Biochemist: What is the target, and how does the starting design sit on it?

The target is an inclusion body protein from Burkholderia: MAIRYVLVVVNVSKALQEKNLAKYTYMIDSTGYVGVNGEGGNELLTTCKVKDTIQWTVTSINPGNDVSIAGINGQAVNSGMINVDHIPPGGVTSTQAYVAKAGTKVQYSMSLILDDSPPMSFDPFITATPRASEDESE

The starting design is an 86-residue minibinder: NDLKKIKKQAKKAVIIFLKFVKLYYNRSDPKSRKEMKKVKKELEKELKIYEKLSKKVSGKSRKYYEDLLITMEEIFYALIEEVKKQ

Predicted structure:
């Protein structure tokens, strides 16, 4: 069982100026994959196994701007594929989810608070593979 | 103060980290691989400074900066291992 680390970097000033979070979100995880086209990738496919934990951390690339996670929702959550830690009002800068079920390229929605703005969202993906019996001893 | 120092250092580290990641995606180019070695050393230096500064902060701020550090380190080391395979 492992922790899969995901970093979400946002160009907060541009996202707010153009009212377009997805275009200015750059995701990367410990598998070395960054979404379609690599730059500004908001559709990262995180790969993991059932019983792993996914940890997201968000940061702003711009000095003087802030970003926090308001929520993680969508099909991956609704189907019970991932169980997300409670996120209090005002948001958090990092959060975790337990991977409870297998699934292939299942979408989730991440909602972010940029500075003091209403939340904005984008929709990345998770693939979770089942564990073989040997893997469950980890 | 300590919070101002770690905030500044974290933004610096993230910028250098992203530079490293972009070079990684271009790693088939020998020029990018050479620059990657330079940026790797720079990132290692800045992550050490980051770690030192993070220990001077407490509470929720410390957790945030430690989580950010661990996240960058785990990704950084995973990418380095992929380069070694090639």
């Amino acid at each position: 069982m492992a922790i899969r680390y995901v970093l979400v970097v946002v160009n907060v000033s541009k996202a707010l100026q153009e009212k377009n979070l997805a275009k200015y979100t750059y995701m990367i995880d410990s598998t070395g994959y960054v979404g379609v086209n690599g730059e500004g990738g908001n559709e990262l496919l995180t790969t993991c196994k059932v019983k792993d934990t996914i940890q997201w951390t968000v940061t702003s690339i711009n000095p003087g701007n802030d970003v926090s996670i308001a929520g993680i929702n969508g099909q991956a959550v609704n189907s019970g594929m991932i169980n997300v830690d409670h996120i209090p009002p005002g948001g958090v800068t990092s959060t975790q989810a337990y991977v409870a079920k297998a699934g292939t390229k299942v979408q989730y929605s991440m909602s972010l608070i940029l500075d003091d703005s209403p939340p904005m969202s984008f929709d990345p993906f998770i693939t979770a593979t089942p564990r073989a019996s040997e893997d469950e001893s980890e | 103060n300590d919070l101002k120092k770690i905030k500044k250092q974290a933004k610096k580290a993230v910028i250098i980290f992203l530079k490293f990641v972009k070079l990684y995606y271009n790693r088939s180019d020998p020029k990018s691989r050479k620059e990657m070695k330079k940026v790797k050393k720079e990132l290692e230096k800045e992550l050490k400074i980051y770690e030192k500064l993070s220990k001077k902060v407490s509470g929720k701020s410390r957790k945030y900066y430690e989580d950010l550090l661990i996240t960058m380190e785990e990704i950084f080391y995973a990418l380095i291992e992929e380069v070694k395979k090639q």

Structural biologist: Helices 1 and 3 of the binder lie across the target's strands. The binder's Val14, Phe17, Leu18, Leu68, Thr71 and Ile75 cover a largely nonpolar patch around the target's Leu7, Val9, Ile28 and Thr59, with hydrogen bonds along the rim. All structures and binding changes here are predicted by a computational model, not measured.

Biochemist: What does V14A+F17K+D67Y do?

Structural biologist: Val14 rests on the target's Val9 and Thr59, Phe17 covers its Leu7 and Ile28, and Asp67 hydrogen-bonds to its Ser94. The variant ranks far lower than the start, and the model cannot place it reliably. Putting a charge against nonpolar residues is a plausible cause, but the swaps aren't separated.

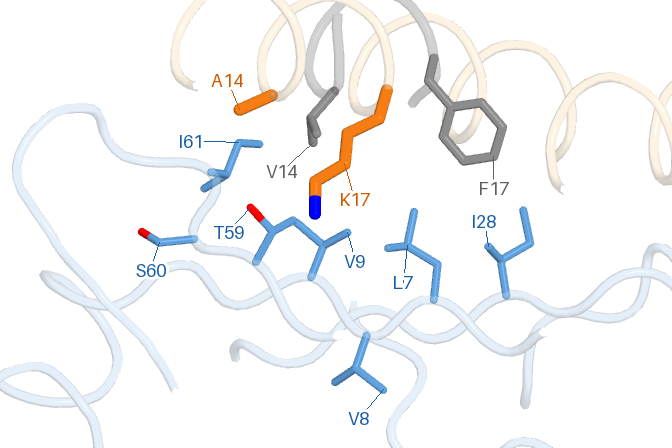
F17K and V14A laid onto the earlier pose near target Leu7, Val9, Ile28 and Thr59, with old side chains gray, new ones orange and target residues blue. Dashes in these pictures mark polar contacts in a single prediction; the text counts only contacts that most of the models share.

Biochemist: And L18F?

Structural biologist: Leu18 sits against the target's Val9 and Tyr26. With phenylalanine, the modelled interaction gets weaker. The ring also reaches target Ile28, but the binder's Lys11 loses its hydrogen bond to the backbone of target Ser60. The extra bulk may displace helix 1.

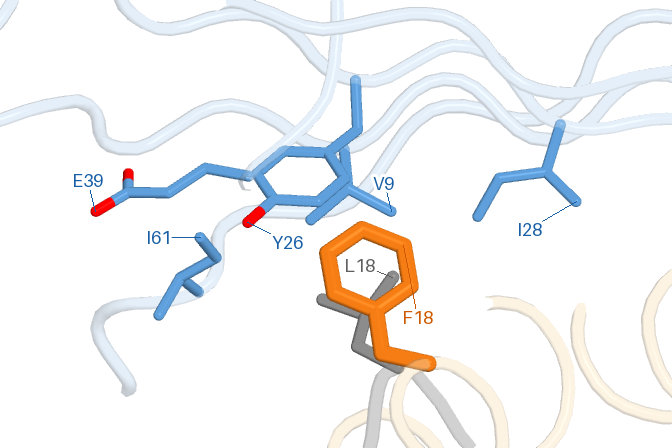
L18F beside target Val9, Tyr26 and Ile28.

Biochemist: What about V14I+F17Y+E74D?

Structural biologist: Val14 and Phe17 lie on the nonpolar patch, and Glu74 leans on target Tyr5. This variant underperforms in silico. Asp74 gains a hydrogen bond to target Ser30, but Ile14 misses target Val9. The binder's Lys11 and Tyr25 lose hydrogen bonds and its Lys22 loses a salt bridge to target Glu39, suggesting that helix 1 seats less well.

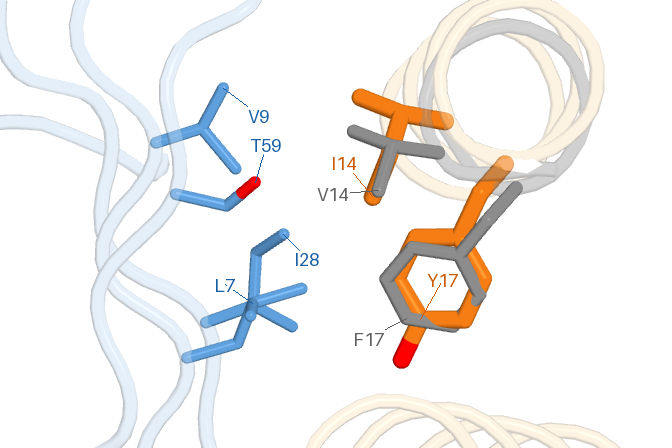
V14I and F17Y with target Leu7, Val9, Ile28 and Thr59.

Biochemist: How does L18Y fare?

Structural biologist: It replaces the same leucine over target Val9 and Tyr26. The calculation strongly disfavors it, and no dependable pose emerges. Tyrosine probably combines the bulk of phenylalanine with a hydroxyl that is costly to bury. The starting design remains the running best.

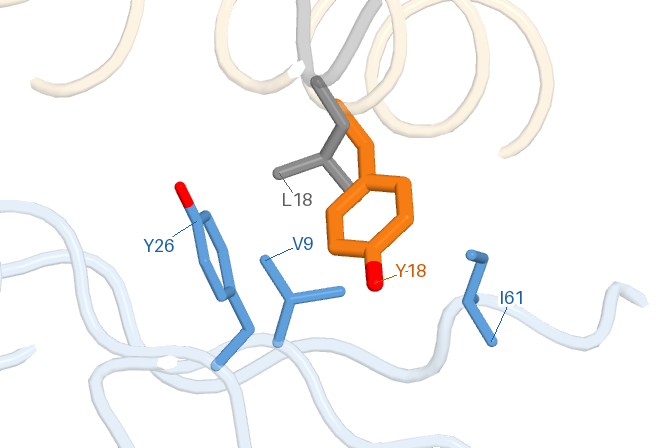
L18Y near target Val9, Tyr26 and Ile61.

Biochemist: What happens with E82I?

Structural biologist: Glu82, late in helix 3, has no consistent contact with the target. The variant ranks far higher and becomes the running best. Ile82 only grazes the target's Thr31 and Gly32, so the contacts don't explain so large a gain. An uncharged side chain may simply sit more easily beside that loop.

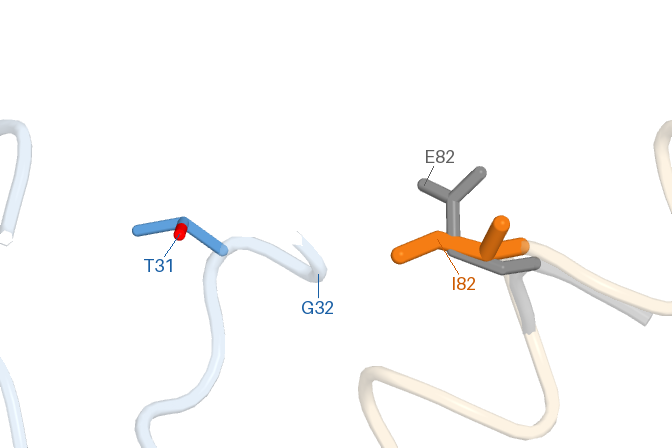
E82I beside target Thr31 and Gly32.

Biochemist: On that background, V21A+Y24V+S28K?

Structural biologist: Val21 touches the target's Tyr26 and Ile28, Tyr24 brushes its Gly32, and the binder's Ser28 makes no lasting contact. The modelled interaction gets stronger, and all three swaps carry forward. Ala21 contacts the target only lightly, and Val24 and Lys28 hold no steady contact. However, binder Leu79 now meets target Ile28, and binder Val14 recovers a contact with target Val9. Smaller side chains may let the helices settle closer.

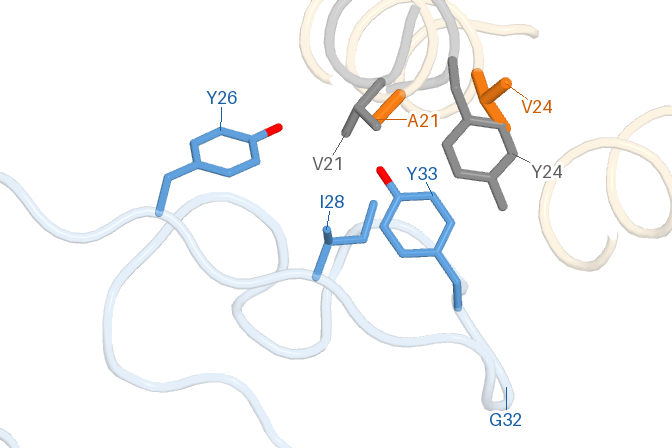
V21A and Y24V with target Tyr26, Ile28, Gly32 and Tyr33.

Biochemist: What comes of K11Q+K22E+Y25K?

Structural biologist: At this point Lys11 lies against the target's Ile61 and Pro63, Lys22 skims its Tyr26, and Tyr25 rests on its Tyr33 and Gly35. The variant outperforms the running best in silico and replaces it. Gln11 hydrogen-bonds to the backbone of target Ile61, and Glu22 to target Tyr26. Lys25 runs along target Val34 and bonds to the backbone of target Glu39. These polar partners seem well matched, though no single swap can take the credit.

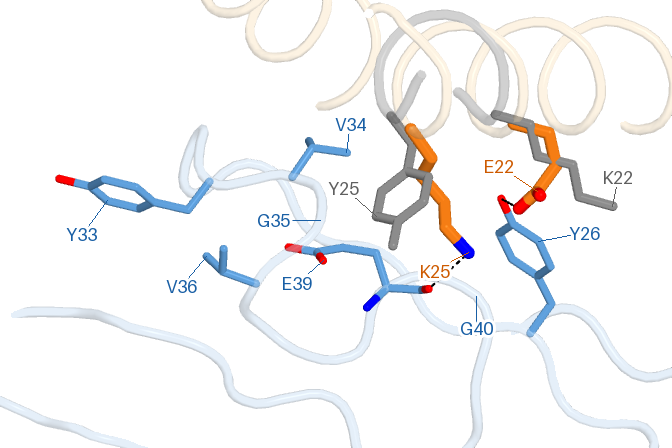
Y25K and K22E with target Tyr26, Val34 and Glu39.

Biochemist: Then K25L+D67Y+E74I?

Structural biologist: Lys25 holds the target's Val34 and Glu39, Asp67 bonds to its Ser94, and Glu74 touches its Tyr5. The modelled interaction gets much weaker. Ile74 keeps its contact, but Leu25 and Tyr67 make only glancing ones, and binder Glu22 lets go of target Tyr26. Leucine's side chain cannot donate the hydrogen bond that lysine did, which may be part of the cost.

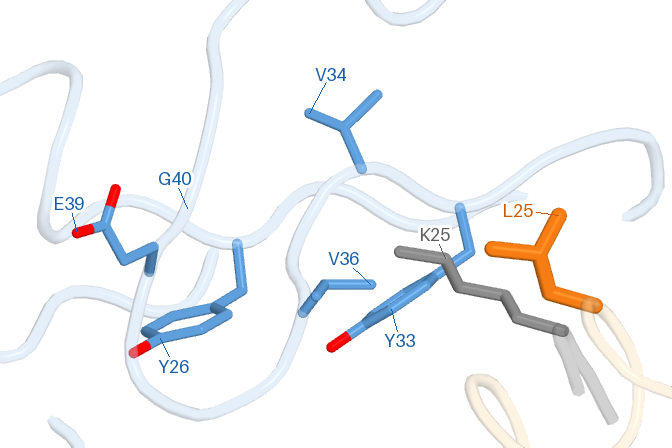
K25L among target Tyr33, Val34, Val36 and Glu39.

Biochemist: Where does I15H+L68Y+L79K land?

Structural biologist: Ile15 touches the target's Ile61, Leu68 its Thr57 and Thr59, and Leu79 its Ile28 and Val34. The variant ranks lower. Yet Tyr68 hydrogen-bonds to target Thr59, while Lys79 bonds to the backbone of the target's Asp29, Thr31 and Tyr33 and forms a salt bridge with its Glu39. Those bonds may not repay the cost of stripping water from a charged group.

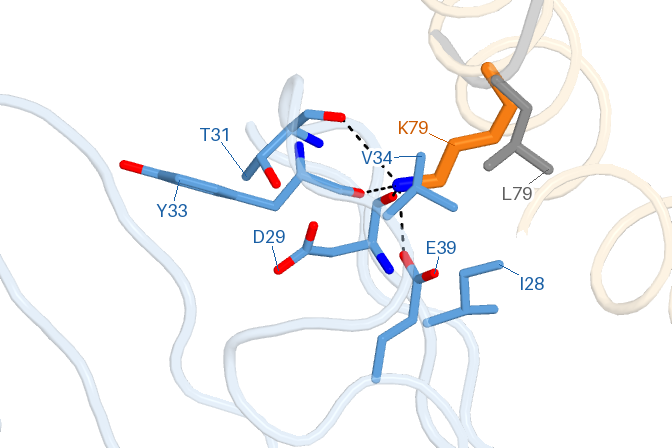
L79K with target Ile28, Asp29, Thr31, Tyr33, Val34 and Glu39.

Biochemist: And I15P+L18R+D67E?

Structural biologist: Ile15 lies on the target's Ile61, Leu18 on its Val9 and Tyr26, and Asp67 bonds to its Ser94. This one underperforms badly in silico. Pro15 loses contact, Arg18 keeps only target Tyr26, and Glu67 makes no hydrogen bond. Proline tends to break helices, and arginine brings charge to a nonpolar site, so either could be responsible.

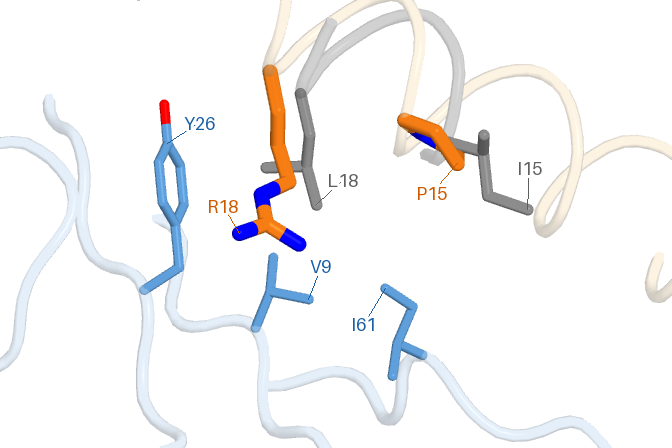
L18R and I15P near target Val9, Tyr26 and Ile61.

Biochemist: What about V24F+R27E+L79A?

Structural biologist: In the running best, Val24 touches target Val34, Arg27 bonds to that residue's backbone, and Leu79 spans it and target Ile28. The calculation disfavors the variant. Phe24 shifts to target Tyr33, while Glu27 and Ala79 lose touch with the target. All three give up Val34, which likely loosens the hold on that loop.

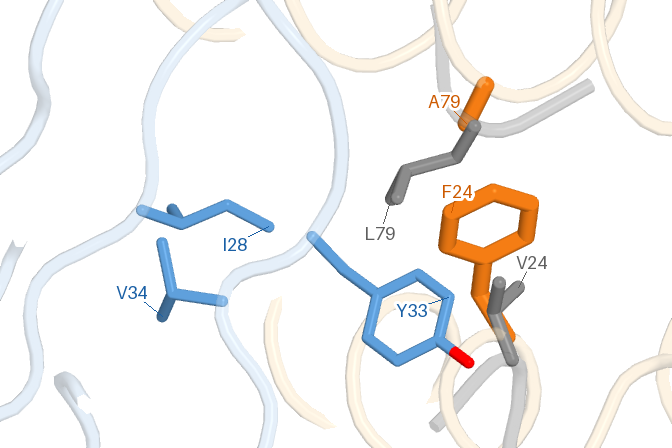
L79A and V24F with target Ile28, Tyr33 and Val34.

Biochemist: How about L18D+I70V+I75E?

Structural biologist: Leu18 covers the target's Val9 and Tyr26, Ile70 its Tyr5, and Ile75 its Leu7 and the stretch from Ile28 to Ser30. The variant ranks far lower, and the binder adopts a different pose. Asp18 now bonds to target Thr59 and Glu75 to target Asn62, while Val70 has no regular partner. Two carboxylates probably cannot be buried on the original patch.

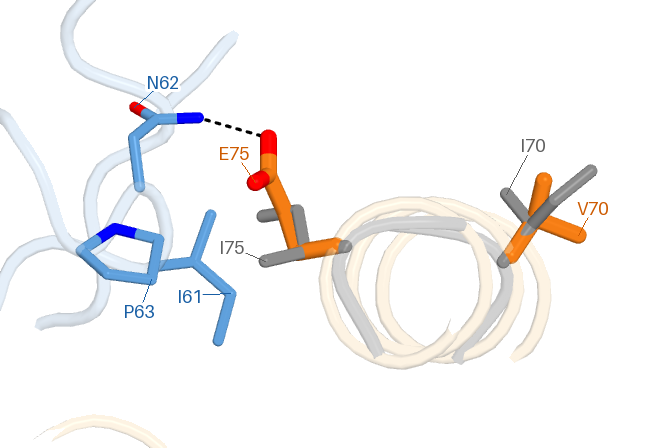
I75E and I70V, with the old binder laid onto the new pose, near target Ile61, Asn62 and Pro63.

Biochemist: What does I15W do alone?

Structural biologist: Ile15's only partner is target Ile61. The ranking is essentially unchanged, and the swap isn't kept. Trp15 touches the same residue, although binder Gln11 loses its hydrogen bond there. The position seems to have room for bulk without rewarding it.

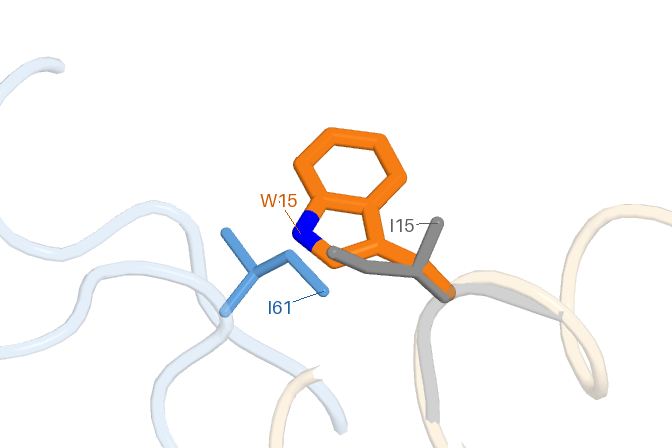
I15W beside target Ile61.

Biochemist: And K25S alone?

Structural biologist: Lys25 lies along target Val34 and bonds to the backbone of target Glu39. With serine, the modelled interaction gets much weaker. Ser25 hardly reaches either residue, and binder Glu22 again loses target Tyr26. This single swap shows that position 25 matters in the model. Lysine's reach and amino group probably secure this edge and help position Glu22.

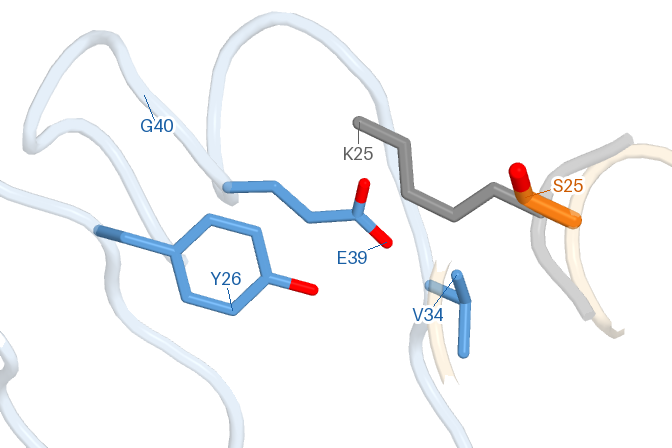
K25S with target Tyr26, Val34 and Glu39.

Biochemist: What follows from E22D+Y64W+I75T?

Structural biologist: Glu22 bonds to target Tyr26, Tyr64 bonds to target Thr59 and touches target Thr93, and Ile75 spans the target's Leu7 and Ile28 to Ser30. The calculation strongly disfavors the combination. Asp22 falls out of contact, Trp64 keeps only Thr93, and Thr75 no longer reaches Leu7. Binder Lys25 also loses its hydrogen bond. The shorter side chains at 22 and 75 may both contribute.

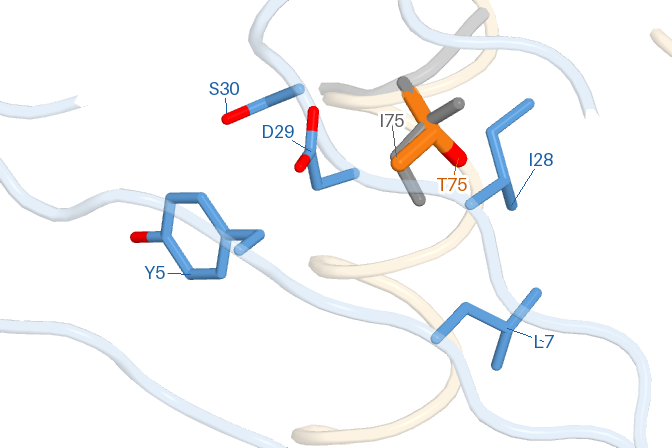
I75T with target Leu7, Ile28, Asp29 and Ser30.

Biochemist: How does D67T compare?

Structural biologist: Asp67 hydrogen-bonds to target Ser94. The variant ranks about level with the running best, which stays in place. Thr67 merely brushes the target's Gln55, Thr57 and Ser94, and binder Ile75 picks up target Tyr5. That hydrogen bond appears dispensable, so losing it is unlikely to explain the earlier variants that changed Asp67.

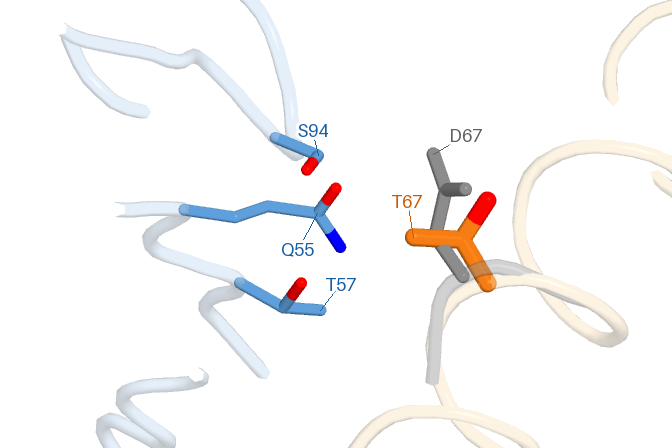
D67T near target Gln55, Thr57 and Ser94.

Biochemist: And A21L+Y64W+E74Y?

Structural biologist: Ala21 lightly touches the target's Tyr26 and Ile28, Tyr64 bonds to its Thr59, and Glu74 leans on its Tyr5. The variant underperforms by a wide margin in silico. Leu21 fills in against the target's Tyr26, Ile28 and Val34, Trp64 bonds to its Thr93, and Tyr74 stays on its Tyr5. But binder Lys7 loses target Pro63, and binder Glu22 lies less closely against target Tyr26. Three larger side chains may wedge the helices out of position.

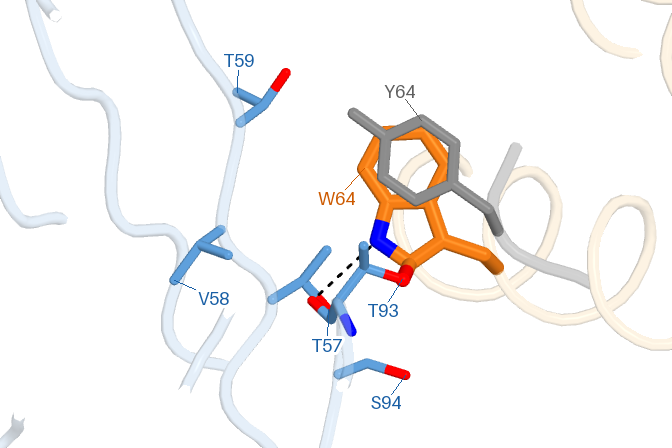
Y64W with target Thr57, Thr59, Thr93 and Ser94.

Biochemist: Which design is best overall?

Structural biologist: The one carrying K11Q+V21A+K22E+Y24V+Y25K+S28K+E82I. It ranks far higher than the start, and its interface is predicted with confidence.

Its sequence is: NDLKKIKKQAQKAVIIFLKFAELVKNRKDPKSRKEMKKVKKELEKELKIYEKLSKKVSGKSRKYYEDLLITMEEIFYALIEIVKKQ

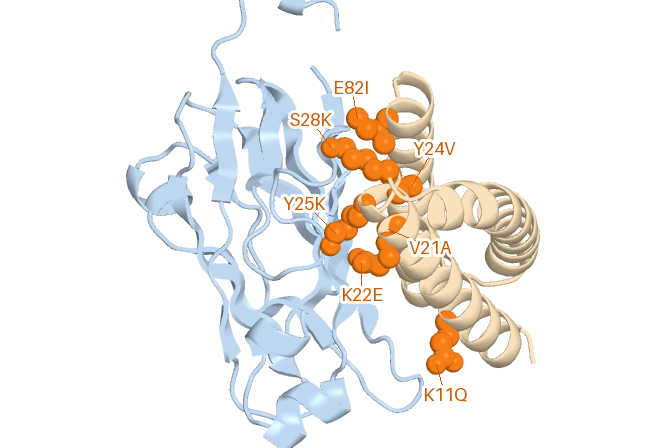
The final complex, with the target pale blue, the binder pale orange and side chains that differ from the start as orange spheres.

Biochemist: So what does this target want from a binder?

Structural biologist: The predictions favor a closely fitting nonpolar center: the binder's Val14, Phe17, Leu18, Ile75 and Leu79 over the target's Leu7, Val9, Tyr26, Ile28 and Val34. Binder Tyr64, Leu68 and Thr71 cover the target's Thr57 and Thr59. Single swaps most clearly support leucine over aromatics at binder position 18, lysine over serine at 25, and isoleucine over glutamate at 82.

Evidence from combined swaps points to small residues at binder positions 21 and 24. It also supports polar side chains long enough to reach the rim, with Gln11 bonding to target Ile61 and Glu22 to target Tyr26. Positions 15 and 67 each tolerate at least one substitution. The predictions argue against charge or excess bulk in the center, proline within helix 1, and shortening the side chains that hold the rim.